Side chain by side chain: a minibinder for a Nocardia protein

The target is an OB-fold domain-containing protein from Nocardia.

Target sequence: MAKALAPDVSTWPEENPQLIGSRCNDCAATTWPRQQRCPRCSGADLSDLLLERSGKLVAWTTQGFVPKLPYAGKENADNFEAFGIGLVQLGDDVRVETRLTEGDPAVLRTGMDVELTFVPLYVDDAGEEVVTVAFKPV

Starting binder sequence: RDRTTFIIHAGKDRRIELLEILEGWRILSATADGIDATLTEIADQEFYVIAPADNADVYVLLER

A model of the two together, with the target as the first chain:
């Protein structure tokens, strides 16, 4: 059985899962993850917003070292594998900074289509797989 | 104007990280704790980013 690292940021494990952001009812600003206060107008009248599953890669870089805390992965310097980090435009709503399943600079290209997926990050002490948000090339 | 931030996480050494940004976007700034990172454009829309300190988070401000 698997569980989400951050269960409040998405509808996973529902079928065709989506990220859950906020939309401000006063000024229409959108964010991910959900917020209690609008970052643009400081209003408190926000609704949940299900974000598009597919998007465009606006920027990417590589993570070549074990990230510092609060990174939740259990790797160390000896077994860490570099991964891609991307800025993904989801519809007209929001840009999200996210792990990419592709990490090879020869393959990654801005403008490519990417799709939401959930990838294993580690197995916990009870033997349950912990999954995290990522985006994959399509 | 449309602006967004993308964060590059540097390692213990002054590591060069590769950055590609989508055509039509430009870099307004790249800083860590107020200190400029070094940017070297290596091809159209592709850069090496050199963090100003070990383990720095470089905030790249983009605009289109």
């Amino acid at each position: 059985m698997a569980k989400a690292l951050a269960p409040d940021v998405s509808t996973w494990p529902e079928e065709n899962p989506q990220l859950i952001g906020s939309r401000c009812n006063d000024c229409a600003a959108t964010t991910w993850p959900r917020q209690q206060r609008c970052p643009r107008c400081s209003g408190a009248d926000l609704s949940d917003l299900l974000l598009e599953r597919s998007g465009k890669l606006v920027a990417w870089t590589t993570q070549g070292f074990v990230p510092k805390l609060p990174y939740a992965g259990k790797e160390n310097a000896d077994n860490f594998e570099a991964f891609g980090i991307g800025l993904v435009q989801l519809g007209d709503d929001v840009r999200v900074e996210t792990r990419l399943t592709e990490g090879d600079p020869a393959v990654l290209r801005t403008g490519m289509d990417v799709e939401l997926t959930f990838v294993p990050l580690y197995v916990d002490d009870a033997g349950e797989e912990v999954v995290t948000v990522a985006f994959k090339p399509v | 104007r449309d602006r967004t931030t993308f964060i590059i996480h540097a390692g213990k050494d002054r590591r060069i990280e590769l950055l590609e940004i989508l055509e039509g976007w430009r870099i307004l700034s790249a800083t860590a704790d107020g200190i400029d990172a070094t940017l070297t454009e290596i091809a159209d829309q592709e850069f090496y980013v050199i963090a100003p300190a070990d383990n720095a988070d470089v905030y790249v401000l983009l605009e289109r």

All structures and effects on binding here are computed, not measured, and reflect how a structure prediction model judges the interface.

Q: The binder's Ile8, in its first strand, rests against target Thr61. Its Glu20, in the second strand, hydrogen-bonds to target Trp60 and Thr110. What do Ile8His and Glu20Ser do together?

A: Predicted affinity is lower, so the starting binder remains the parent sequence, the best so far and the basis for the next design. His8 only grazes target Thr61. Ser20 keeps the backbone pairing with target Trp60 but loses the side-chain hydrogen bonds, probably because serine is too short. Either substitution could be responsible.

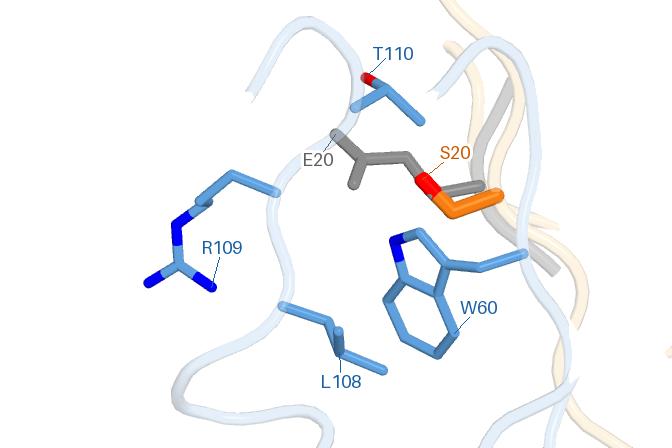
Glu20Ser beside target Trp60 and Thr110, with the old side chain gray, the new one orange and target residues blue. Only one of the repeated predictions is pictured each time, with dashes for its possible hydrogen bonds; the text goes by what most predictions agree on, which may be fewer bonds.

Q: The binder's Phe6 nestles among target Ala59, Trp60, Thr61, Ile85, Gly86, Leu87 and Glu97, while its sixth-strand Asp57 forms a salt bridge with target Lys68. How does Phe6Val with Asp57Gln fare?

A: This design is predicted to bind far worse and cannot be placed reliably on the target. Valine plausibly leaves much of the ring's space empty, though the two substitutions are not tested separately.

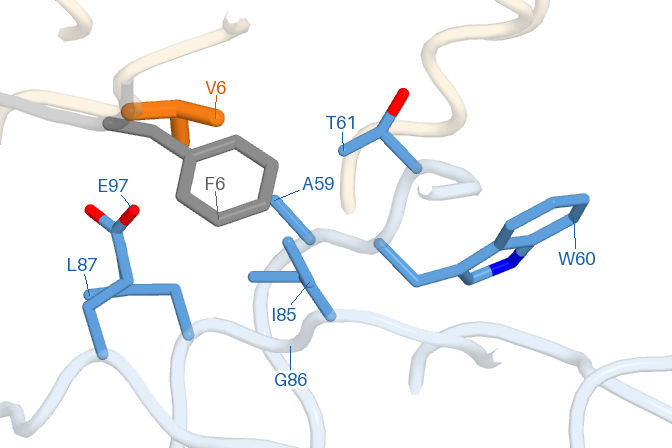
Phe6Val laid onto the parent's pose, near target Trp60, Ile85 and Leu87.

Q: His9, in the binder's first strand, only brushes target Gln63 and Glu97. What happens with His9Glu?

A: The substitution is predicted to strengthen binding and joins the parent sequence. Glu9 hydrogen-bonds to target Gln63, lies against Phe65 and Pro67, and meets Lys68 through both a salt bridge and a hydrogen bond to its backbone. A long acidic side chain seems to suit this target loop, offering carbons for the rings and a carboxylate for the donors. Binder Leu18 loses its contact with target Pro105.

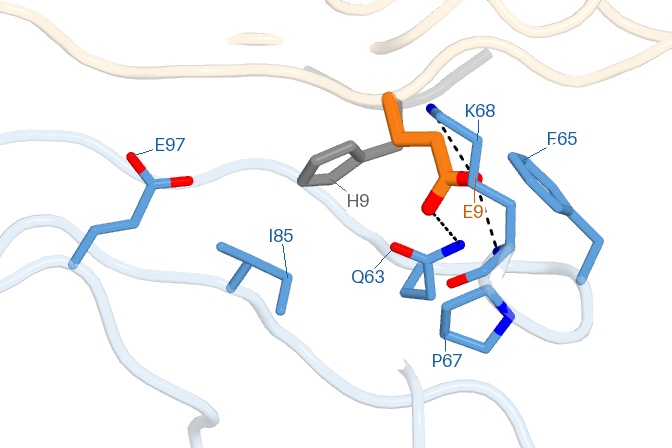
His9Glu with target Gln63, Phe65, Pro67 and Lys68.

Q: Ala10, in a binder loop, lies at the edge of target Phe65. Does Ala10Tyr make a difference?

A: Predicted affinity is about the same, and alanine stays. The backbones of binder Tyr10 and Ala56 gain hydrogen bonds to target Lys68, but these bring no evident benefit.

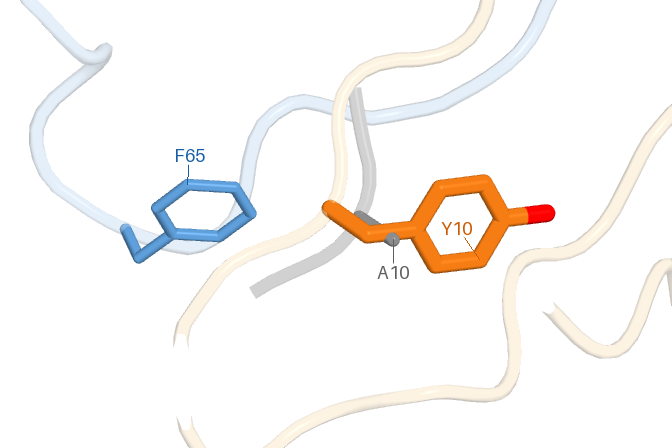
Ala10Tyr next to target Phe65.

Q: Binder Glu9 engages target Gln63, Phe65, Pro67 and Lys68. What follows from Glu9Val?

A: The calculation strongly disfavors it. Val9 makes no lasting contact, the binder shifts, and its Glu20 loses a hydrogen bond to the backbone of target Thr110. A short, nonpolar side chain presumably has neither the reach nor the chemistry for this site.

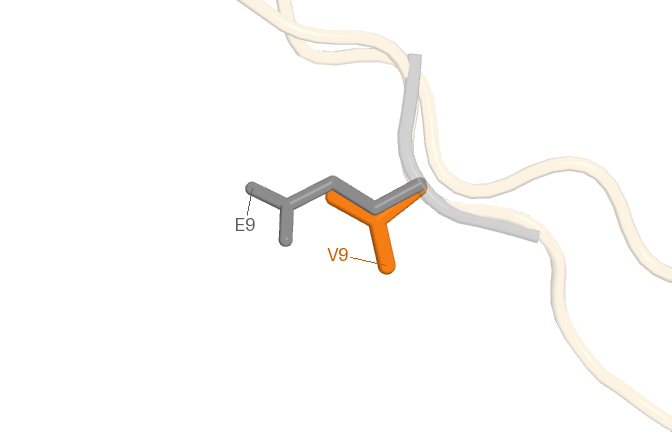
Glu9Val, with the parent binder laid onto the variant's pose.

Q: Asn55, in a binder loop, hydrogen-bonds through its backbone to target Lys68. What is the effect of Asn55Ala?

A: The design is predicted to bind much more weakly. Ala55 loses that bond and hardly meets the lysine. Alanine has the same backbone groups, so asparagine may be helping to hold the loop in a shape that presents them.

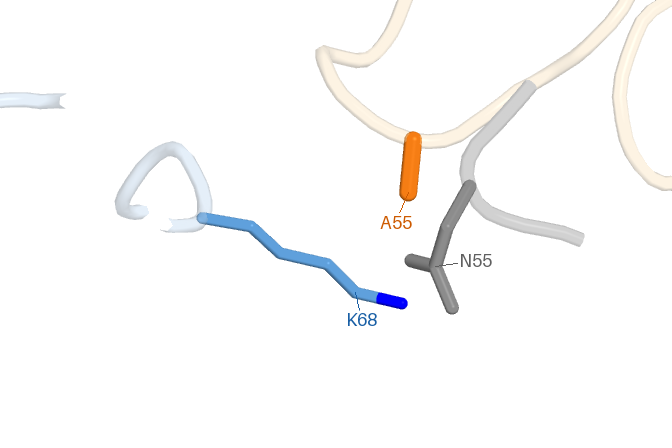
Asn55Ala beside target Lys68.

Q: In another binder loop, Glu17 skims target Thr61, Thr62 and Phe65. Its neighbor Leu18 leans on target Trp60 and makes a backbone hydrogen bond to Thr61. What comes of Glu17Lys plus Leu18Ile?

A: Predicted affinity is higher, and both substitutions enter the parent sequence. Lys17 has no stable target partner and Ile18 makes the same contacts as leucine, so the contacts do not explain the gain or show which substitution supplies it.

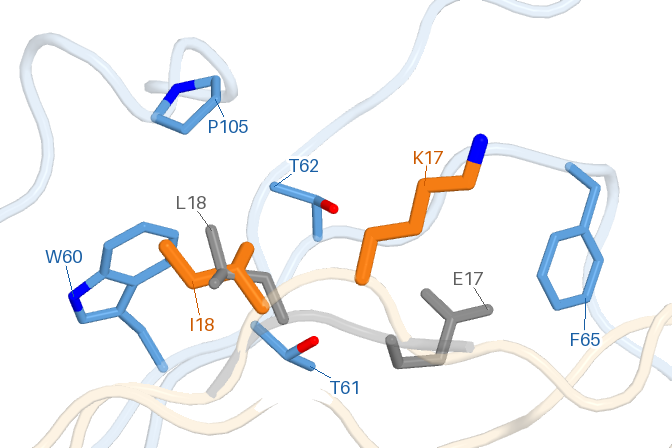
Leu18Ile and Glu17Lys near target Trp60, Thr61, Thr62 and Phe65.

Q: Binder Glu9 spans target Gln63 and the Lys68 loop, and binder Glu20 links target Trp60 and Thr110. How do Glu9Asp and Glu20Ala compare?

A: Together they are predicted to weaken binding greatly. Asp9 keeps the salt bridge to target Lys68 but loses Gln63 and Pro67. Ala20 still pairs with the backbone of target Trp60 but gives up the side-chain hydrogen bonds. Lost reach at either position could account for the result.

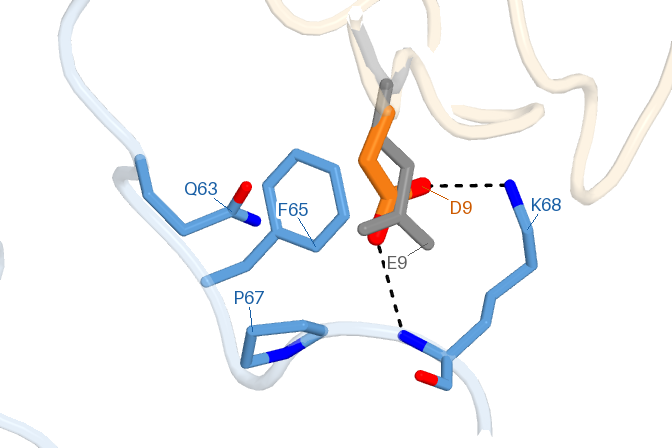
Glu9Asp with target Gln63, Phe65, Pro67 and Lys68.

Q: The binder's Ile18 and Glu20 both lie against target Trp60. What if they become aromatic, through Ile18Trp and Glu20Tyr?

A: Predicted affinity is far lower. Both keep their backbone hydrogen bonds, but Trp18 leaves target Trp60 and Tyr20 lacks glutamate's side-chain bonds. Binder Glu9 also loses its hydrogen bond to target Gln63 and its salt bridge. The large rings may disturb the fit, and new contacts from binder Arg14 and Lys17 to the target's Thr62 to Phe65 stretch apparently cannot compensate.

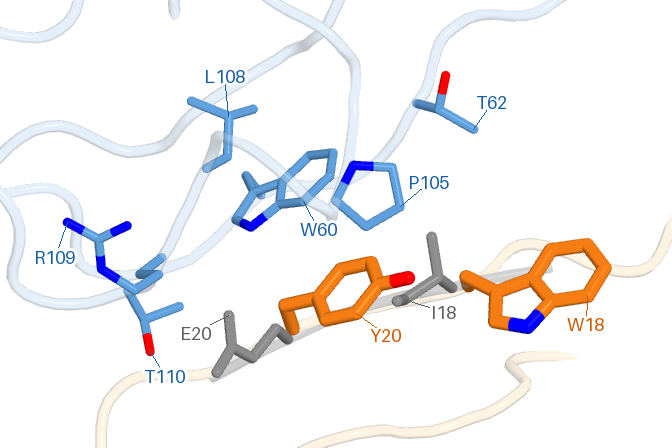
Glu20Tyr and Ile18Trp around target Trp60, Pro105 and Thr110.

Q: Binder Thr5 lightly touches target Leu87 and Glu97, and binder Leu62, in the sixth strand, just reaches target Ala59 and Leu87. What about Thr5Ser with Leu62Tyr?

A: The pair is heavily disfavored by the calculation, which finds no dependable binding position. Serine may support the strand less well, or the tyrosine hydroxyl may sit poorly against a nonpolar surface, but both ideas are guesses.

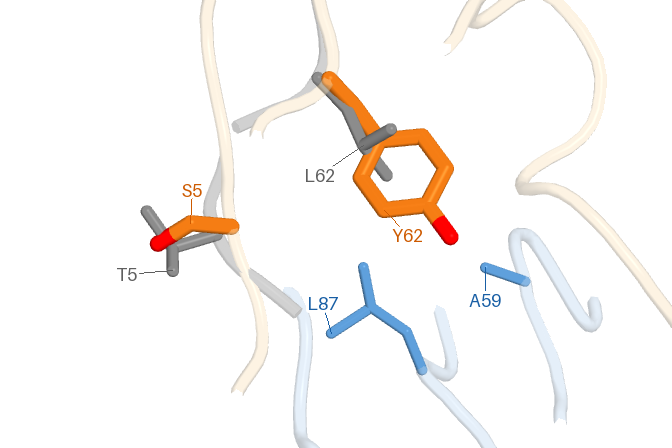
Thr5Ser and Leu62Tyr laid onto the parent's pose, by target Ala59 and Leu87.

Q: Ile21, in the binder's second strand, makes glancing contact with target Val58, Ala59 and Thr110. How does Ile21Leu do?

A: It is predicted to bind about as well as the parent sequence and is not kept. Leu21 makes the same faint contacts, as might be expected of a similar hydrophobic residue, while binder Phe6 eases away from target Thr61.

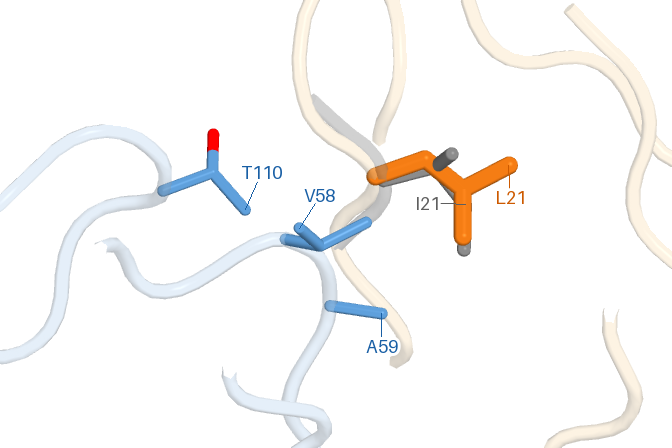
Ile21Leu near target Val58, Ala59 and Thr110.

Q: The binder's loop residue Ile16 grazes target Thr61, and its Glu20 bonds to target Trp60 and Thr110. What results from Ile16Thr and Glu20Thr?

A: The design is predicted to bind far more weakly. Thr16 has no consistent target contact, and Thr20 touches both of glutamate's partners without its side-chain hydrogen bonds. Binder Lys17 and Ile21 gain contacts, but Thr4 loses its hydrogen bond to target Arg95, and binder Glu9 loses its salt bridge and its bond to target Gln63. The missing polar contacts are a likely cause.

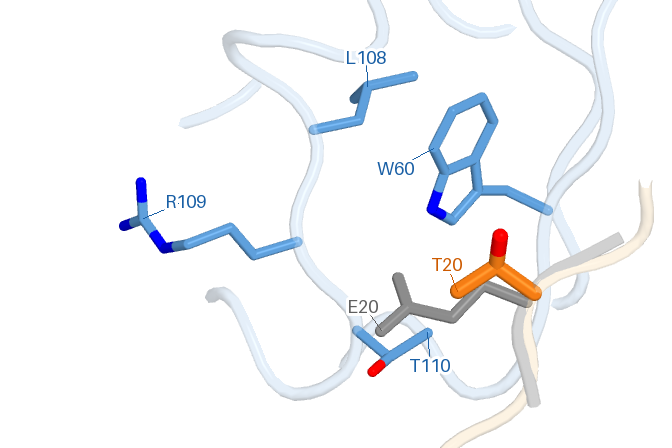
Glu20Thr beside target Trp60 and Thr110.

Q: Binder Ile7 and Ile18 make backbone hydrogen bonds to target Glu97 and Thr61, respectively. Where do Ile7Val and Ile18Pro lead?

A: Predicted affinity drops sharply, and the modelled complex is too uncertain to read. Proline restricts the backbone and has no amide hydrogen, so it may distort the loop, although a role for valine cannot be excluded.

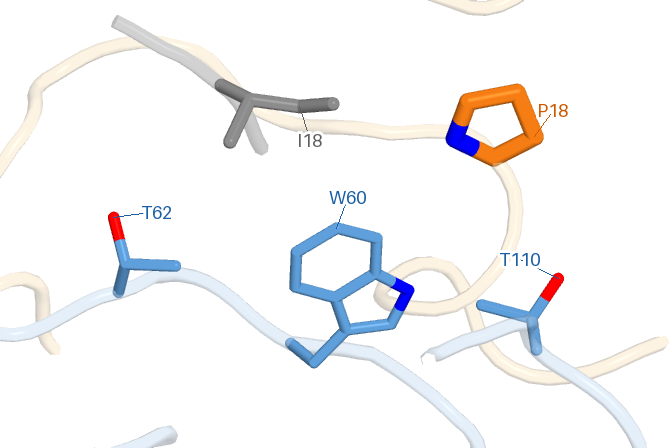
Ile18Pro laid onto the parent's pose, with target Trp60, Thr62 and Thr110.

Q: Binder Asp57 pairs its charge with target Lys68. What does Asp57Thr do?

A: The calculation has no clear preference, so aspartate remains. Thr57 hydrogen-bonds to the lysine instead, and binder Glu9 loses its own salt bridge too. This suggests that neutral hydrogen bonds can serve target Lys68, and that Glu9 offers more than charge.

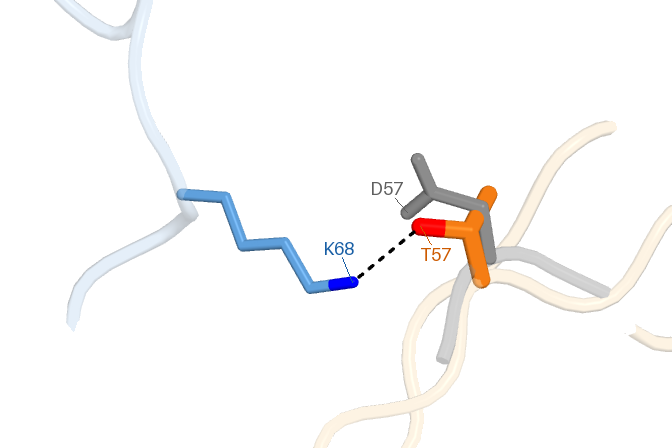
Asp57Thr next to target Lys68.

Q: Binder Ile21 sits at the fringe of target Val58, Ala59 and Thr110. How is Ile21Lys received?

A: It is predicted to bind much worse, with no trustworthy placement on the target. Since leucine is tolerated, this position probably needs a nonpolar side chain, perhaps to support the binder's own fold or to avoid burying a charge.

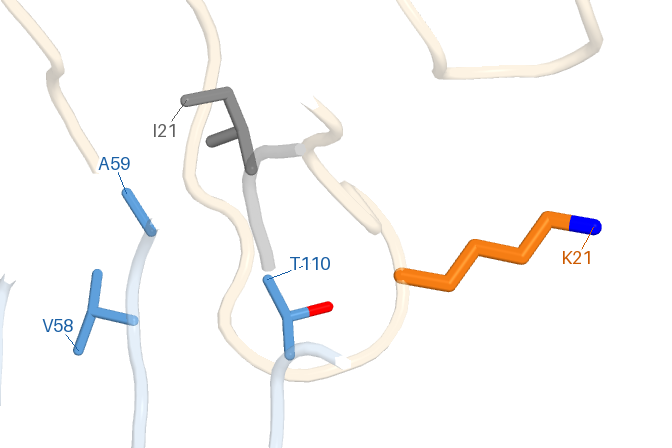
Ile21Lys laid onto the parent's pose, near target Val58, Ala59 and Thr110.

Q: Asp2, early in the binder's first strand, forms a salt bridge with target Arg95. What happens with Asp2Asn?

A: Predicted affinity is essentially unchanged, and the parent sequence stands. Asn2 has no regular target partner. The salt bridge appears to be worth little, as is common where water competes for charged groups.

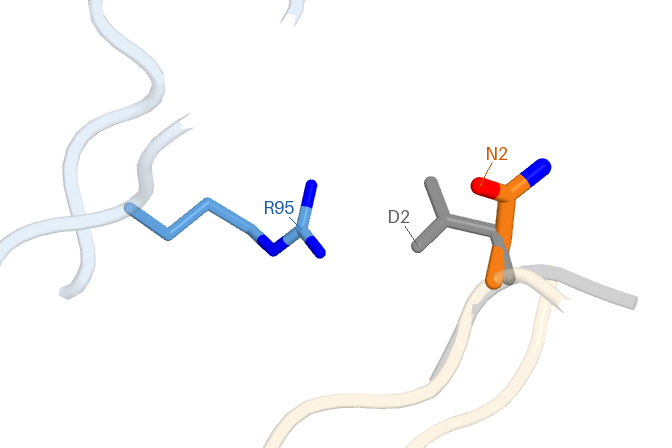
Asp2Asn beside target Arg95.

Q: Leu22, in a binder loop, pairs backbone to backbone with target Val58 and rests on both Val58 and Thr110. What does Leu22His bring?

A: The design is predicted to bind about equally well and is not adopted. His22 preserves those contacts, touches target Gly111 and hydrogen-bonds to Thr110, while binder Glu20 gains contact with target Arg109. The cost of stripping water from histidine may offset these additions.

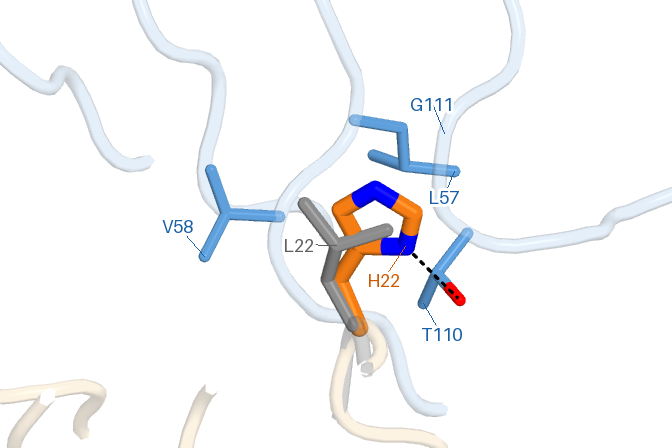
Leu22His among target Leu57, Val58, Thr110 and Gly111.

Q: Binder Ile7 bonds through its backbone to target Glu97, and binder Leu62 scarcely reaches target Ala59 and Leu87. How do Ile7Lys and Leu62Phe fare?

A: The calculation neither favors nor disfavors them, and neither is carried forward. Lys7 retains the backbone bond, and Phe62 settles against target Val58 and Leu87. A ring apparently fits here, so bulk alone is unlikely to explain the earlier design containing Leu62Tyr.

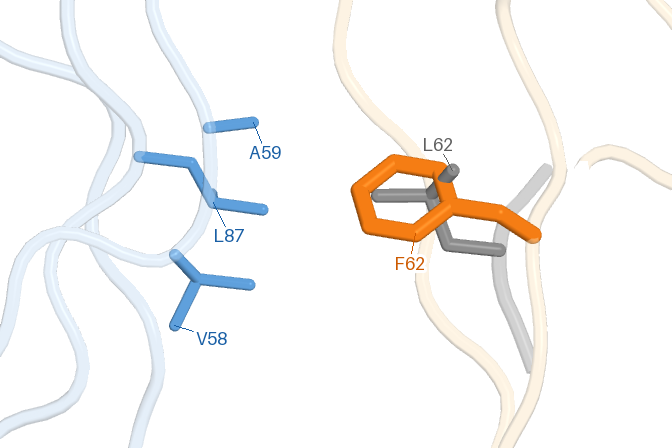
Leu62Phe with target Val58, Ala59 and Leu87.

Q: Binder Asp2 pairs with target Arg95, and binder Phe6 occupies the patch around target Ala59, Ile85 and Leu87. What is the effect of Asp2Trp with Phe6Lys?

A: They are predicted to weaken binding severely, and no credible complex emerges. Asp2Asn suggests the salt bridge is dispensable, so suspicion falls on putting a charge into a largely nonpolar site, though the bulky tryptophan may contribute.

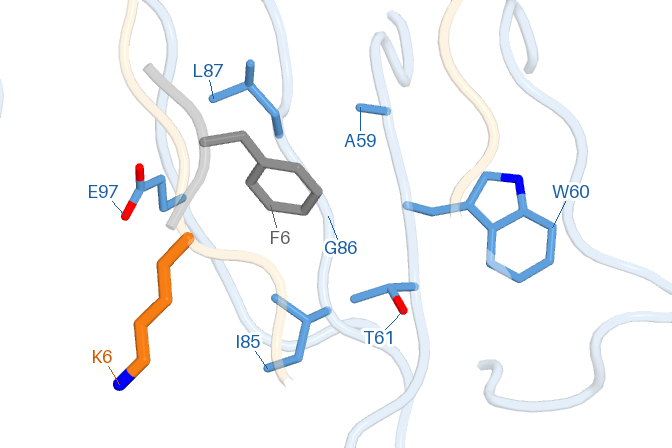
Phe6Lys among target Ala59, Trp60, Ile85, Leu87 and Glu97.

The best design overall carries His9Glu, Glu17Lys and Leu18Ile. It is predicted to bind far more tightly than the starting binder, and its interface is modelled with confidence.

Final binder sequence: RDRTTFIIEAGKDRRIKILEILEGWRILSATADGIDATLTEIADQEFYVIAPADNADVYVLLER

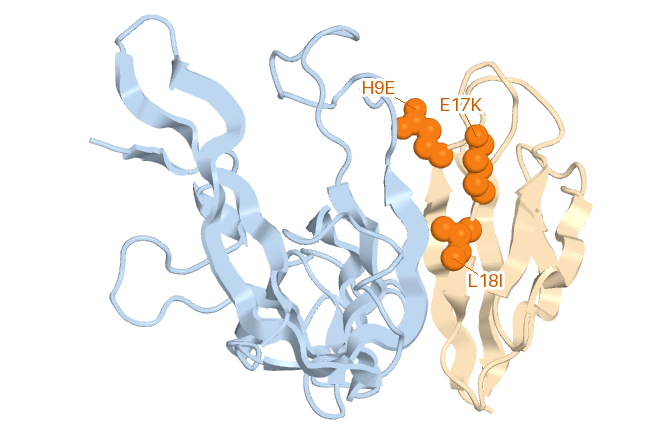
The whole final complex, with the target pale blue, the binder pale orange and the side chains from His9Glu, Glu17Lys and Leu18Ile as orange spheres.

The predictions favor a binder that follows the target strand from Val58 to Thr61, making backbone hydrogen bonds from binder positions 18, 20 and 22. They favor glutamate at binder position 9, long enough to reach both target Gln63 and the Lys68 loop. They also appear to favor binder Glu20, for hydrogen bonds to target Trp60 and Thr110, and binder Phe6, for the patch around target Ile85 and Leu87, although that evidence comes only from paired substitutions.

Elsewhere on the binder, the calculation prefers Lys17 and Ile18 as a pair, asparagine at 55 and a hydrophobic residue at 21. The salt bridges from positions 2 and 57 each look optional, and extra contacts at 10 or 22 add no clear predicted benefit. The binder changes to avoid are valine at 9, lysine at 21 and alanine at 55, and probably also a small or charged residue at 6, proline at 18 and anything that gives up the side-chain hydrogen bonds of Glu20.